The target was ligand-binding protein SH3, or possibly one domain of it, and the binder was a nanobody.

Target sequence: MNYIVTTAHRSEFPHPITLRRGQALVVGERYEGPEGWDDWFLCEAEGQHPGFVPAPVIGRDAQGGAFATEDYCARELDVDPGQLLRGQRTLNGWAWCVPEAGDPGWVPLEKVRVVE

Starting nanobody: QVQLQESGGGLVQAGGSLRLSCAASERTLPLYTVGWYRQAPGKEREFVATITPKGNTNYADSVKGRFTISRDNAKNTVYLQMNSLKPEDTAVYYCAAKLRFRGRETEYWGQGTQVTVSS

This is the structural model for those sequences.
């Protein structure tokens, strides 16, 4: 899916939480998404700065302990209007995008438009 | 929930210095933009300084060059170094932590600490 940026986005979090599948999580405050099923949780993990983790990435084991269900990196992409991005996946209203130059990262879907 | 506690206030002579601390109950404070605000008797609460998660700072014109805001994420604490204090700096100083994520805004305030600058 190809996008064009319509609204600038800037990362506010300099140390994005980065998780491996199976990594233990401390799950904190819930940030309800606009559709009710796209929630985010403020999480901590060993060796990581705290960060927002989308609900689909959070699982519970038989003891109720929280863990990451997949590899996840919370890095956001700094973008300006008119930039073209290659989207690879979407999660909780964000797209993981590859810019023309630099590392990939999340961009809010409300700040981009699909281009064909 | 984030609970904020200010400390370091007190009585000081004009020209002196104080360092205020704002300690948080939660290790998530590094995700917050933290600010200092002050309220003098009979006046509205006013902005003093802010520091973002990236470390970008902003200051009220009345304190630029005299006050420095900083953060120590390992100690989960934000500081306000106040130099060259003036009687007009006398106020209750509050710290506040603000987090905006996906249109949702969370804001917490401390209880305040008194700073009194004598002539």
């Amino acid at each position: 899916m190809n996008y064009i940026v319509t609204t600038a986005h800037r990362s506010e979090f300099p140390h994005p939480i980065t998780l491996r599948r199976g990594q233990a999580l401390v799950v904190g405050e819930r940030y309800e998404g606009p559709e009710g099923w796209d929630d985010w949780f403020l999480c901590e993990a060993e060796g990581q700065h705290p960060g927002f983790v989308p609900a689909p990435v959070i699982g519970r084991d038989a003891q109720g302990g929280a863990f990451a269900t997949e590899d996840y990196c919370a890095r956001e992409l700094d973008v300006d209007p008119g930039q073209l991005l290659r989207g690879q996946r979407t999660l909780n209203g964000w797209a993981w995008c590859v810019p023309e130059a630099g590392d990939p990262g999340w961009v809010p879907l409300e700040k981009v438009r699909v281009v064909e | 929930q984030v609970q904020l506690q200010e400390s370091g206030g007190g009585l000081v002579q004009a020209g002196g210095s104080l360092r205020l601390s704002c300690a948080a109950s939660e290790r998530t404070l590094p995700l917050y933009t933290v600010g200092w605000y002050r309220q003098a008797p009979g006046k509205e609460r006013e902005f003093v300084a802010t520091i973002t998660p990236k470390g970008n700072t902003n200051y009220a014109d009345s304190v630029k060059g005299r006050f420095t805001i900083s953060r120590d994420n390992a100690k989960n604490t934000v500081y306000l170094q106040m130099n060259s204090l003036k009687p007009e700096d006398t106020a209750v100083y509050y710290c506040a932590a603000k987090l905006r994520f996906r249109g949702r805004e969370t804001e917490y305030w401390g209880q305040g600490t008194q700073v009194t600058v004598s002539s």

Residues are numbered sequentially along each chain, not by an antibody scheme. The site combined a hydrophobic patch (target Phe13, Tyr31, Trp40, Leu42, Phe52 and Trp94) with acidic residues such as Glu29 and Glu44. The nanobody initially laid Leu31 from CDR1 and Leu99, Phe101 and Arg102 from CDR3 against the patch, while Lys54 from CDR2 reached the backbone of target Ser11. All structures were modeled, so every effect on binding is a prediction rather than a measurement.

## Mutant 1

L31F, R102Q and Y108F together ranked far worse than the starting design, which served as the first baseline. Binder Leu31 had rested against target Phe13, Leu42 and Pro50, and binder Arg102 had lain along target Trp40 and Trp94 while hydrogen-bonding to the Asn92 backbone. The mutant had no reliable binding geometry, leaving the cause unresolved.

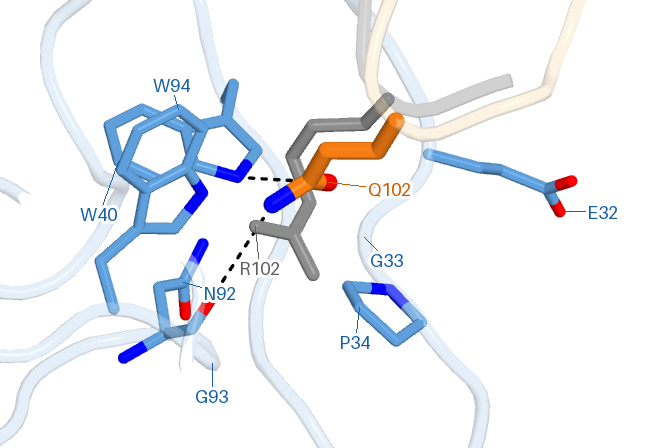
R102Q near target Trp40, Asn92 and Trp94, with the old side chain gray, the new one orange and target residues blue. Only one of the repeated predictions is pictured each time, with dashes for its possible hydrogen bonds; the text counts only contacts that most of the models share.

## Mutant 2

The substitutions R27Q, R102K and Y108W were predicted to weaken binding. Binder Arg27 had formed a salt bridge with target Glu44, which neutral glutamine could not reproduce. Lysine at 102 kept the charge but lacked arginine's flat guanidinium group. Neither change could be singled out, because the model did not place this mutant with any certainty.

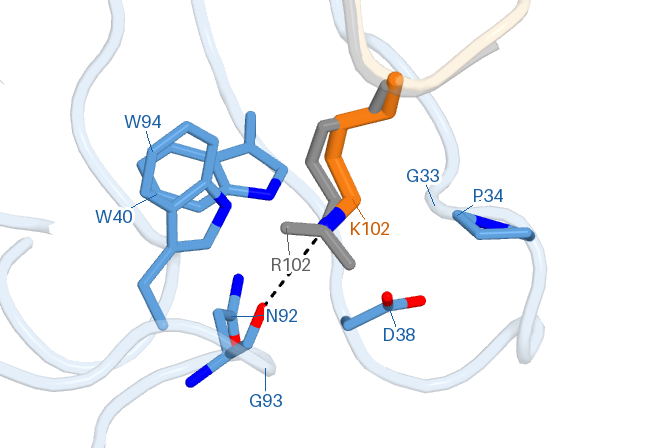
R102K beside target Trp40, Asn92 and Trp94.

## Mutant 3

Combining R102S, R104M and T106K was computed to be favorable, and this became the baseline. Binder Ser102 gave up arginine's contacts with target Trp40 and Asn92 but hydrogen-bonded to Trp94. Binder Met104 extended its packing from target Tyr31 to Glu32 and Trp40. Where binder Thr106 had hydrogen-bonded to target Tyr31, lysine lay against that residue and formed a salt bridge with Glu29.

Target Glu29 also gained a hydrogen bond from binder Tyr32, and binder Phe101 traded contact with target Tyr31 for Trp94. Better charge pairing and broader packing may both have contributed.

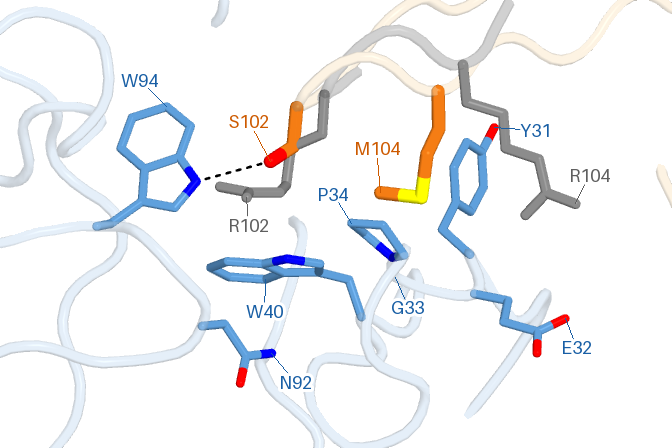
R104M and R102S among target Tyr31, Glu32, Trp40 and Trp94.

## Mutant 4

With R27K, L31F and F101I, the nanobody was much less likely to bind, by the model. In the baseline, binder Leu31 met target Phe13, Pro50 and Gly51, while binder Phe101 sat among target Phe13, Trp40, Phe52 and Trp94. No dependable complex emerged, but crowding at binder position 31 or a poor fit of branched isoleucine at 101 was plausible.

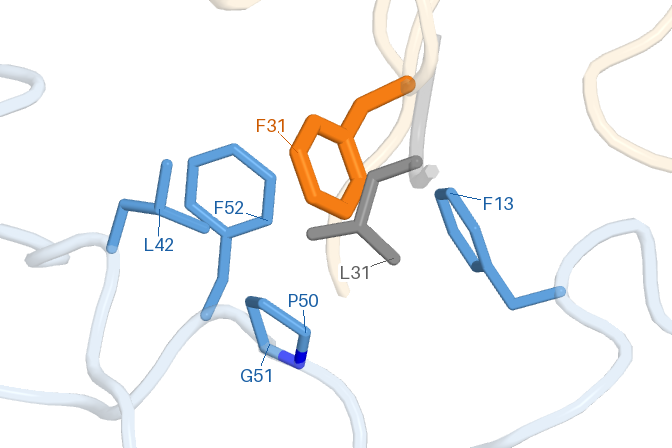
L31F near target Phe13, Leu42, Pro50 and Gly51.

## Mutant 5

T28F, Y32W and M104F ranked worse than the baseline. Binder Phe28 added target Glu44 to its neighbors, while binder Phe104 exchanged target Glu32 and Trp40 for Phe52. Target Glu29 lost its hydrogen bonds from both binder position 32 and binder Tyr108. The larger rings apparently did not make up for the lost interactions.

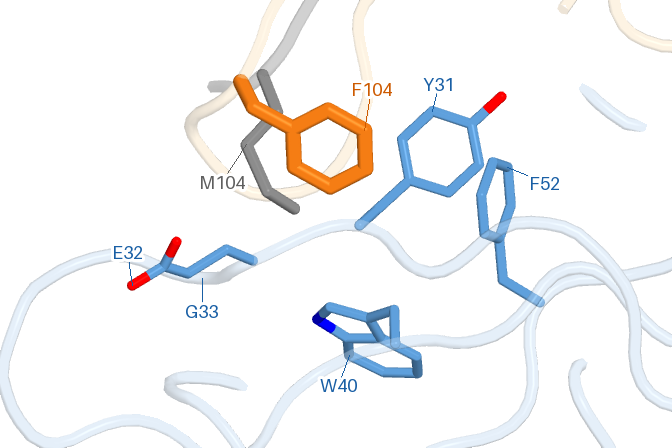
M104F with target Tyr31, Glu32, Trp40 and Phe52.

## Mutant 6

The set Y32F, K54G and S102L was predicted to be very harmful, and its docking was uncertain. Each substitution removed a side-chain hydrogen-bond donor, at positions that had bonded to target Glu29, the Ser11 backbone and Trp94, respectively. Such bonds help orient a binder, so their combined loss may have been costly.

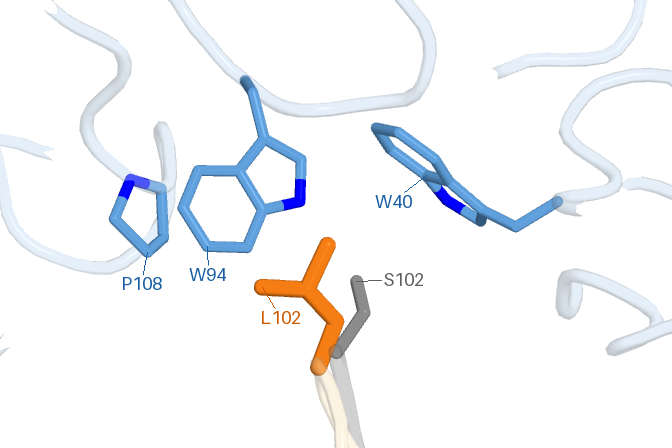
S102L, laid onto the baseline pose, near target Trp40 and Trp94.

## Mutant 7

Pairing Y32W with P53M was computed to be strongly unfavorable. Binder Tyr32 again lost the hydroxyl that had engaged target Glu29. Binder Pro53 had only grazed target Glu12 and Pro14, although its rigid ring may have helped shape CDR2. Without a trustworthy complex, neither explanation could be checked.

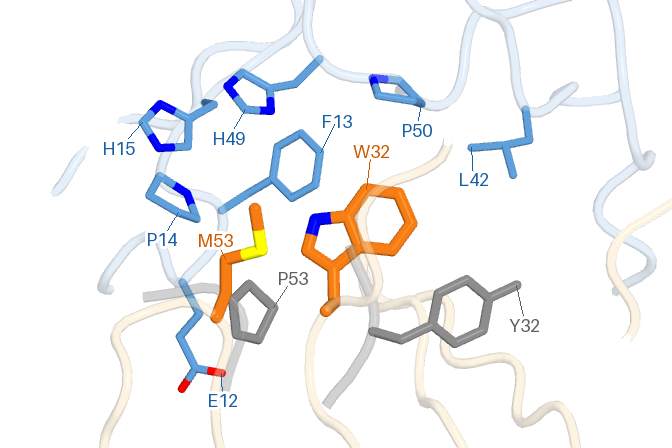
Y32W and P53M near target Glu12, Phe13, Pro14 and Leu42.

## Mutant 8

G55D, M104R and K106P were predicted to weaken binding greatly, and gave no settled arrangement. Binder Gly55 had made no lasting contact, whereas Met104 had packed against the target. Proline at binder position 106 removed the charge that paired with target Glu29 and may have distorted CDR3, and aspartate added negative charge against an already acidic target.

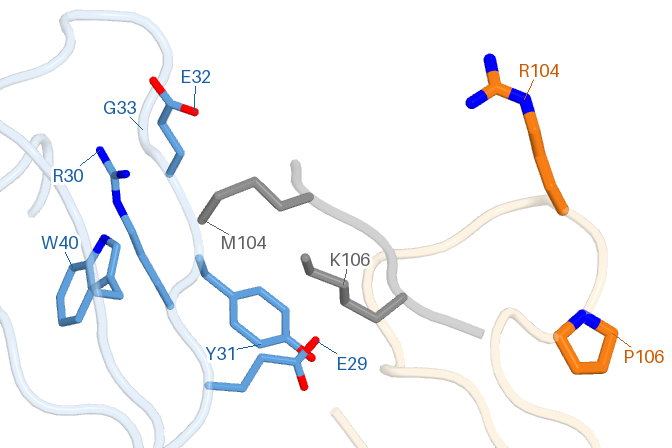
M104R and K106P, laid onto the baseline pose, near target Glu29, Tyr31 and Trp40.

## Mutant 9

The double substitution F101N and S102R ranked far worse. Asparagine removed the binder ring that had occupied the target's aromatic cluster, and arginine replaced the serine bonded to target Trp94. The mutant could not be positioned reliably. Since the starting design had accommodated Arg102, suspicion fell more on F101N.

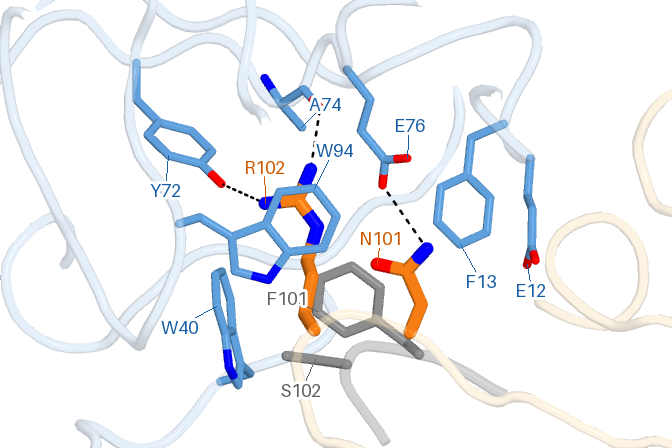
S102R and F101N near target Phe13, Trp40, Glu76 and Trp94.

## Mutant 10

By the model, L99F with F101T made binding much less likely. Binder Leu99 had nestled among target Phe13, Tyr31, Leu42 and Phe52. Phenylalanine may have been too bulky there, and threonine at 101 too short to span the neighboring aromatic surface, though no credible complex was available to show either.

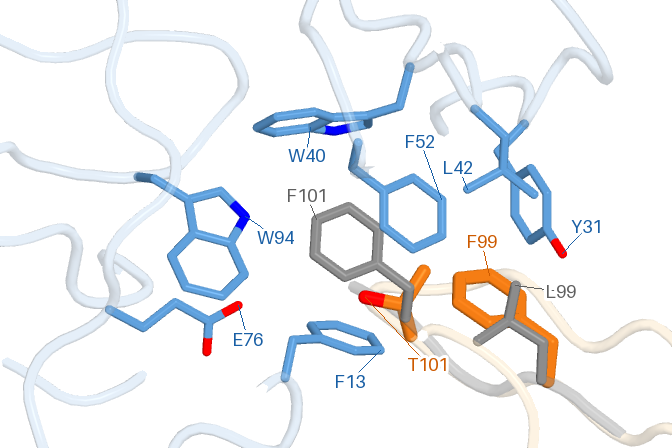
F101T and L99F, laid onto the baseline pose, among target Phe13, Tyr31, Trp40 and Phe52.

## Mutant 11

K54R and N56S were predicted to be harmless, ranking about level with the baseline, and were not carried forward. Binder Arg54 kept the bond to the target Ser11 backbone, added one to its side chain, and shifted its packing from target Glu12 to Pro14. Binder position 56 still made no steady contact. Loss of the bond between binder Tyr32 and target Glu29 may have offset any gain.

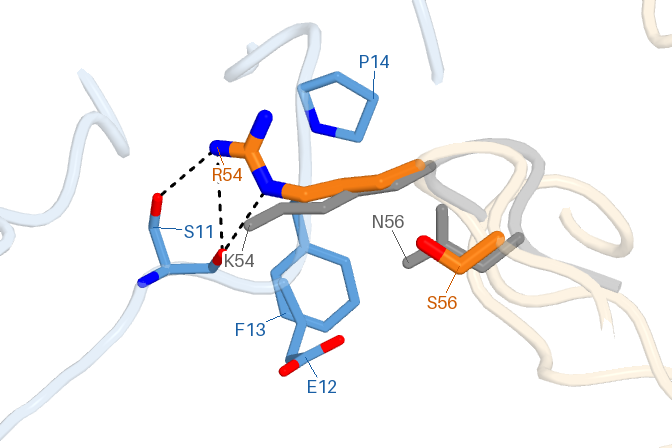
K54R and N56S with target Ser11, Glu12, Phe13 and Pro14.

## Mutant 12

Y32V, L99F and Y108F were computed to be highly unfavorable, with no well-defined binding mode. Both binder tyrosines had hydrogen-bonded to target Glu29, and neither replacement could do so. Enlarging binder Leu99 again risked crowding the hydrophobic patch, so polar and steric costs could not be separated.

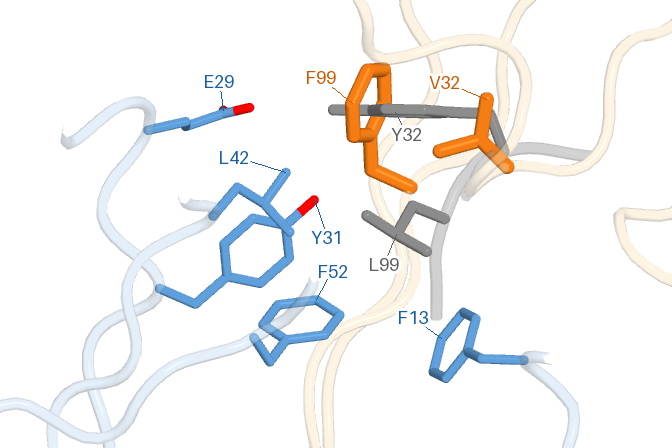
L99F and Y32V, laid onto the baseline pose, near target Glu29, Tyr31, Leu42 and Phe52.

## Mutant 13

A large loss of binding was predicted for F101L, S102I and Y108R. The binder gave up its aromatic ring at 101, the hydroxyl bonded to target Trp94 and the tyrosine bonded to target Glu29. Arginine could in principle have paired with that glutamate, but the model found no convincing placement for the nanobody.

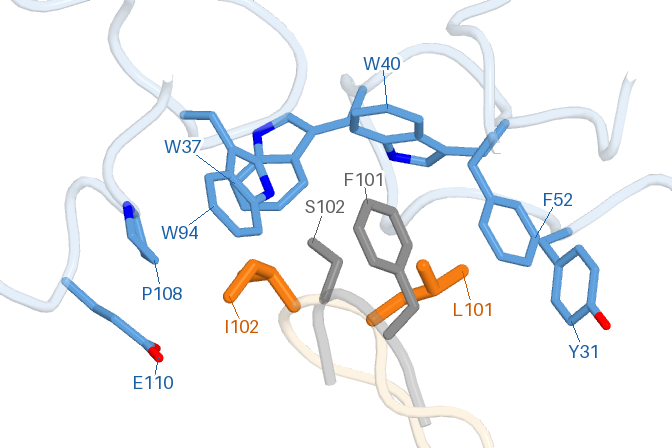
F101L and S102I near target Trp40, Phe52 and Trp94.

## Mutant 14

The mutant carrying T28M, L31Y and K54N ranked far below the baseline. Binder Thr28 and Leu31 had both touched target Pro50, where larger side chains may not have fitted. Asparagine at binder position 54 was perhaps too short to reach target Ser11. The modeled complex was too uncertain to distinguish these possibilities.

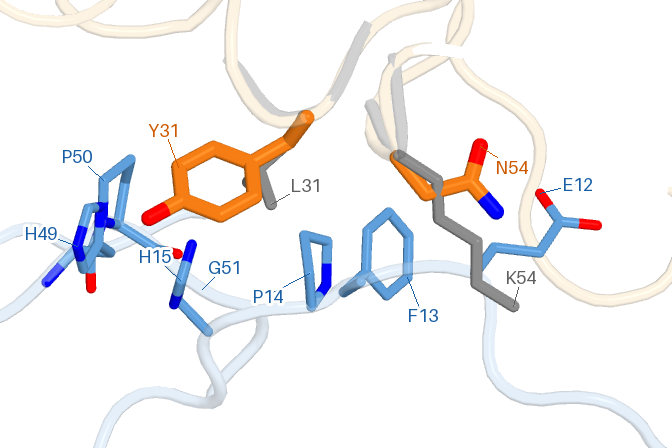
L31Y and K54N, laid onto the baseline pose, near target Glu12, Phe13 and Pro50.

## Mutant 15

K54R, F101Y and M104R together were predicted to be severely harmful. Tyrosine added a hydroxyl to a binder ring that had been surrounded by target aromatics, and arginine put a charge where binder Met104 had met target Tyr31, Glu32 and Trp40. No new contacts could be assigned with confidence.

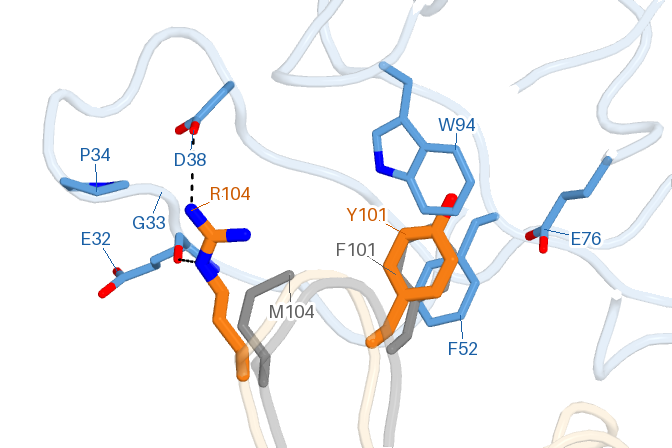
F101Y and M104R near target Asp38, Phe52, Glu76 and Trp94.

## Mutant 16

K54R and M104R were predicted to strengthen binding, and both entered the baseline. Binder Arg54 held the target Ser11 backbone and leaned on Pro14. Binder Arg104, a return to the starting residue, packed against target Tyr31 and Trp40, hydrogen-bonded to the Tyr31 and Asp38 backbones, and formed a salt bridge with Asp38. Given the neutral result of mutant 11, M104R seemed the likelier contributor.

Mutant 15 differed from this design only by F101Y, which isolated that substitution as the cause of its poor ranking. The rigid ring may have held its hydroxyl where there was no room or no partner.

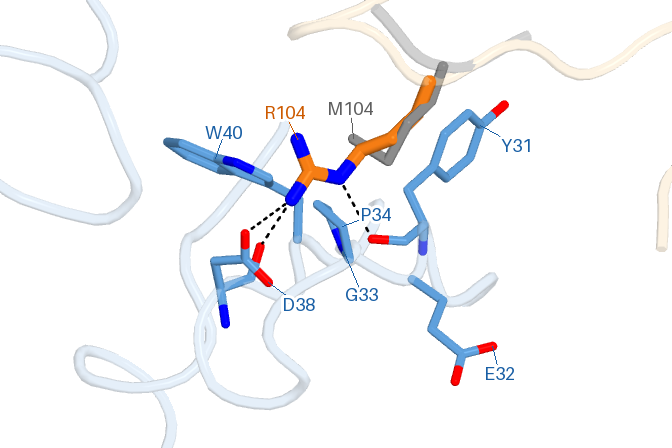
M104R among target Tyr31, Asp38 and Trp40.

## Mutant 17

R27K, F101R and R104N ranked better than mutant 16 and were retained. Binder Arg101 lost phenylalanine's contacts with target Phe13 and Trp94, but lay against Tyr31, Trp40 and Phe52 and formed a salt bridge with Glu76. Its long chain and flat, charged tip probably suited an aromatic surface with an acid nearby.

Binder Asn104 exchanged arginine's contacts for a hydrogen bond to the target Glu32 backbone, and binder Ser102 switched its bond from target Trp94 to Trp40. Binder Lys27, like arginine before it, only brushed target Glu44 and Pro50. The gain could not be assigned to any one substitution.

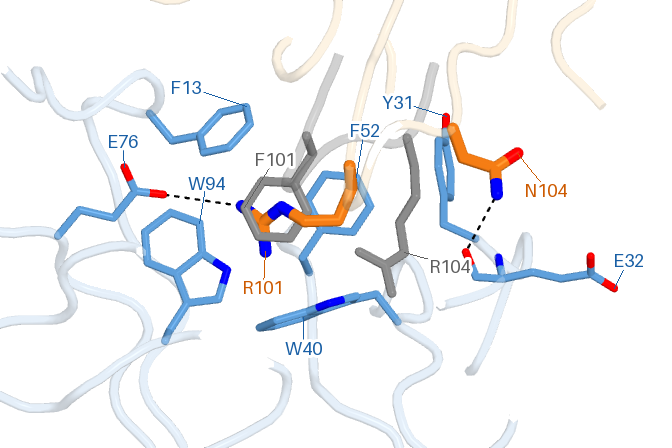
F101R and R104N among target Tyr31, Glu32, Trp40, Phe52 and Glu76.

## What the predictions favored

Mutant 17 was the best design overall, ranking far better than the start with a confidently modeled interface. Its net substitutions were R27K, K54R, F101R, R102S, R104N and T106K.

Final nanobody: QVQLQESGGGLVQAGGSLRLSCAASEKTLPLYTVGWYRQAPGKEREFVATITPRGNTNYADSVKGRFTISRDNAKNTVYLQMNSLKPEDTAVYYCAAKLRRSGNEKEYWGQGTQVTVSS

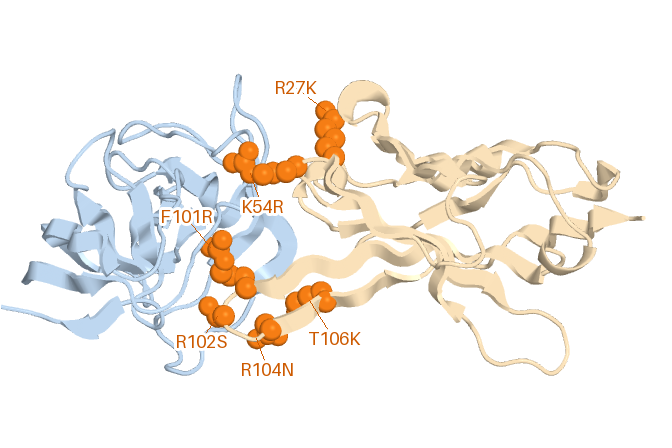
The final complex, with the target pale blue, the binder pale orange and side chains that differ from the start as orange spheres.

The predictions favored leucines at binder positions 31 and 99, against the hydrophobic surface around target Phe13. At binder position 101 they favored a flat group against target Trp40 and Phe52, either phenylalanine or an arginine that also reached Glu76.

Around this core, the better designs supplied polar partners. Binder Tyr32 and Tyr108 hydrogen-bonded to target Glu29. Binder Lys106 lay alongside, ending with a bond to the target Arg30 backbone in place of its earlier salt bridge. A long basic residue at binder position 54 reached target Ser11, and a small serine at 102 bonded to a target tryptophan. Binder position 104 was more permissive, accepting methionine, arginine or asparagine in different settings.

The clearest thing to avoid was tyrosine at binder position 101. With less certainty, because the substitutions came in groups, the predictions also disfavored aromatic rings at binder positions 31 and 99, smaller side chains at 101, proline at 106, and removal of the hydroxyls that engaged target Glu29.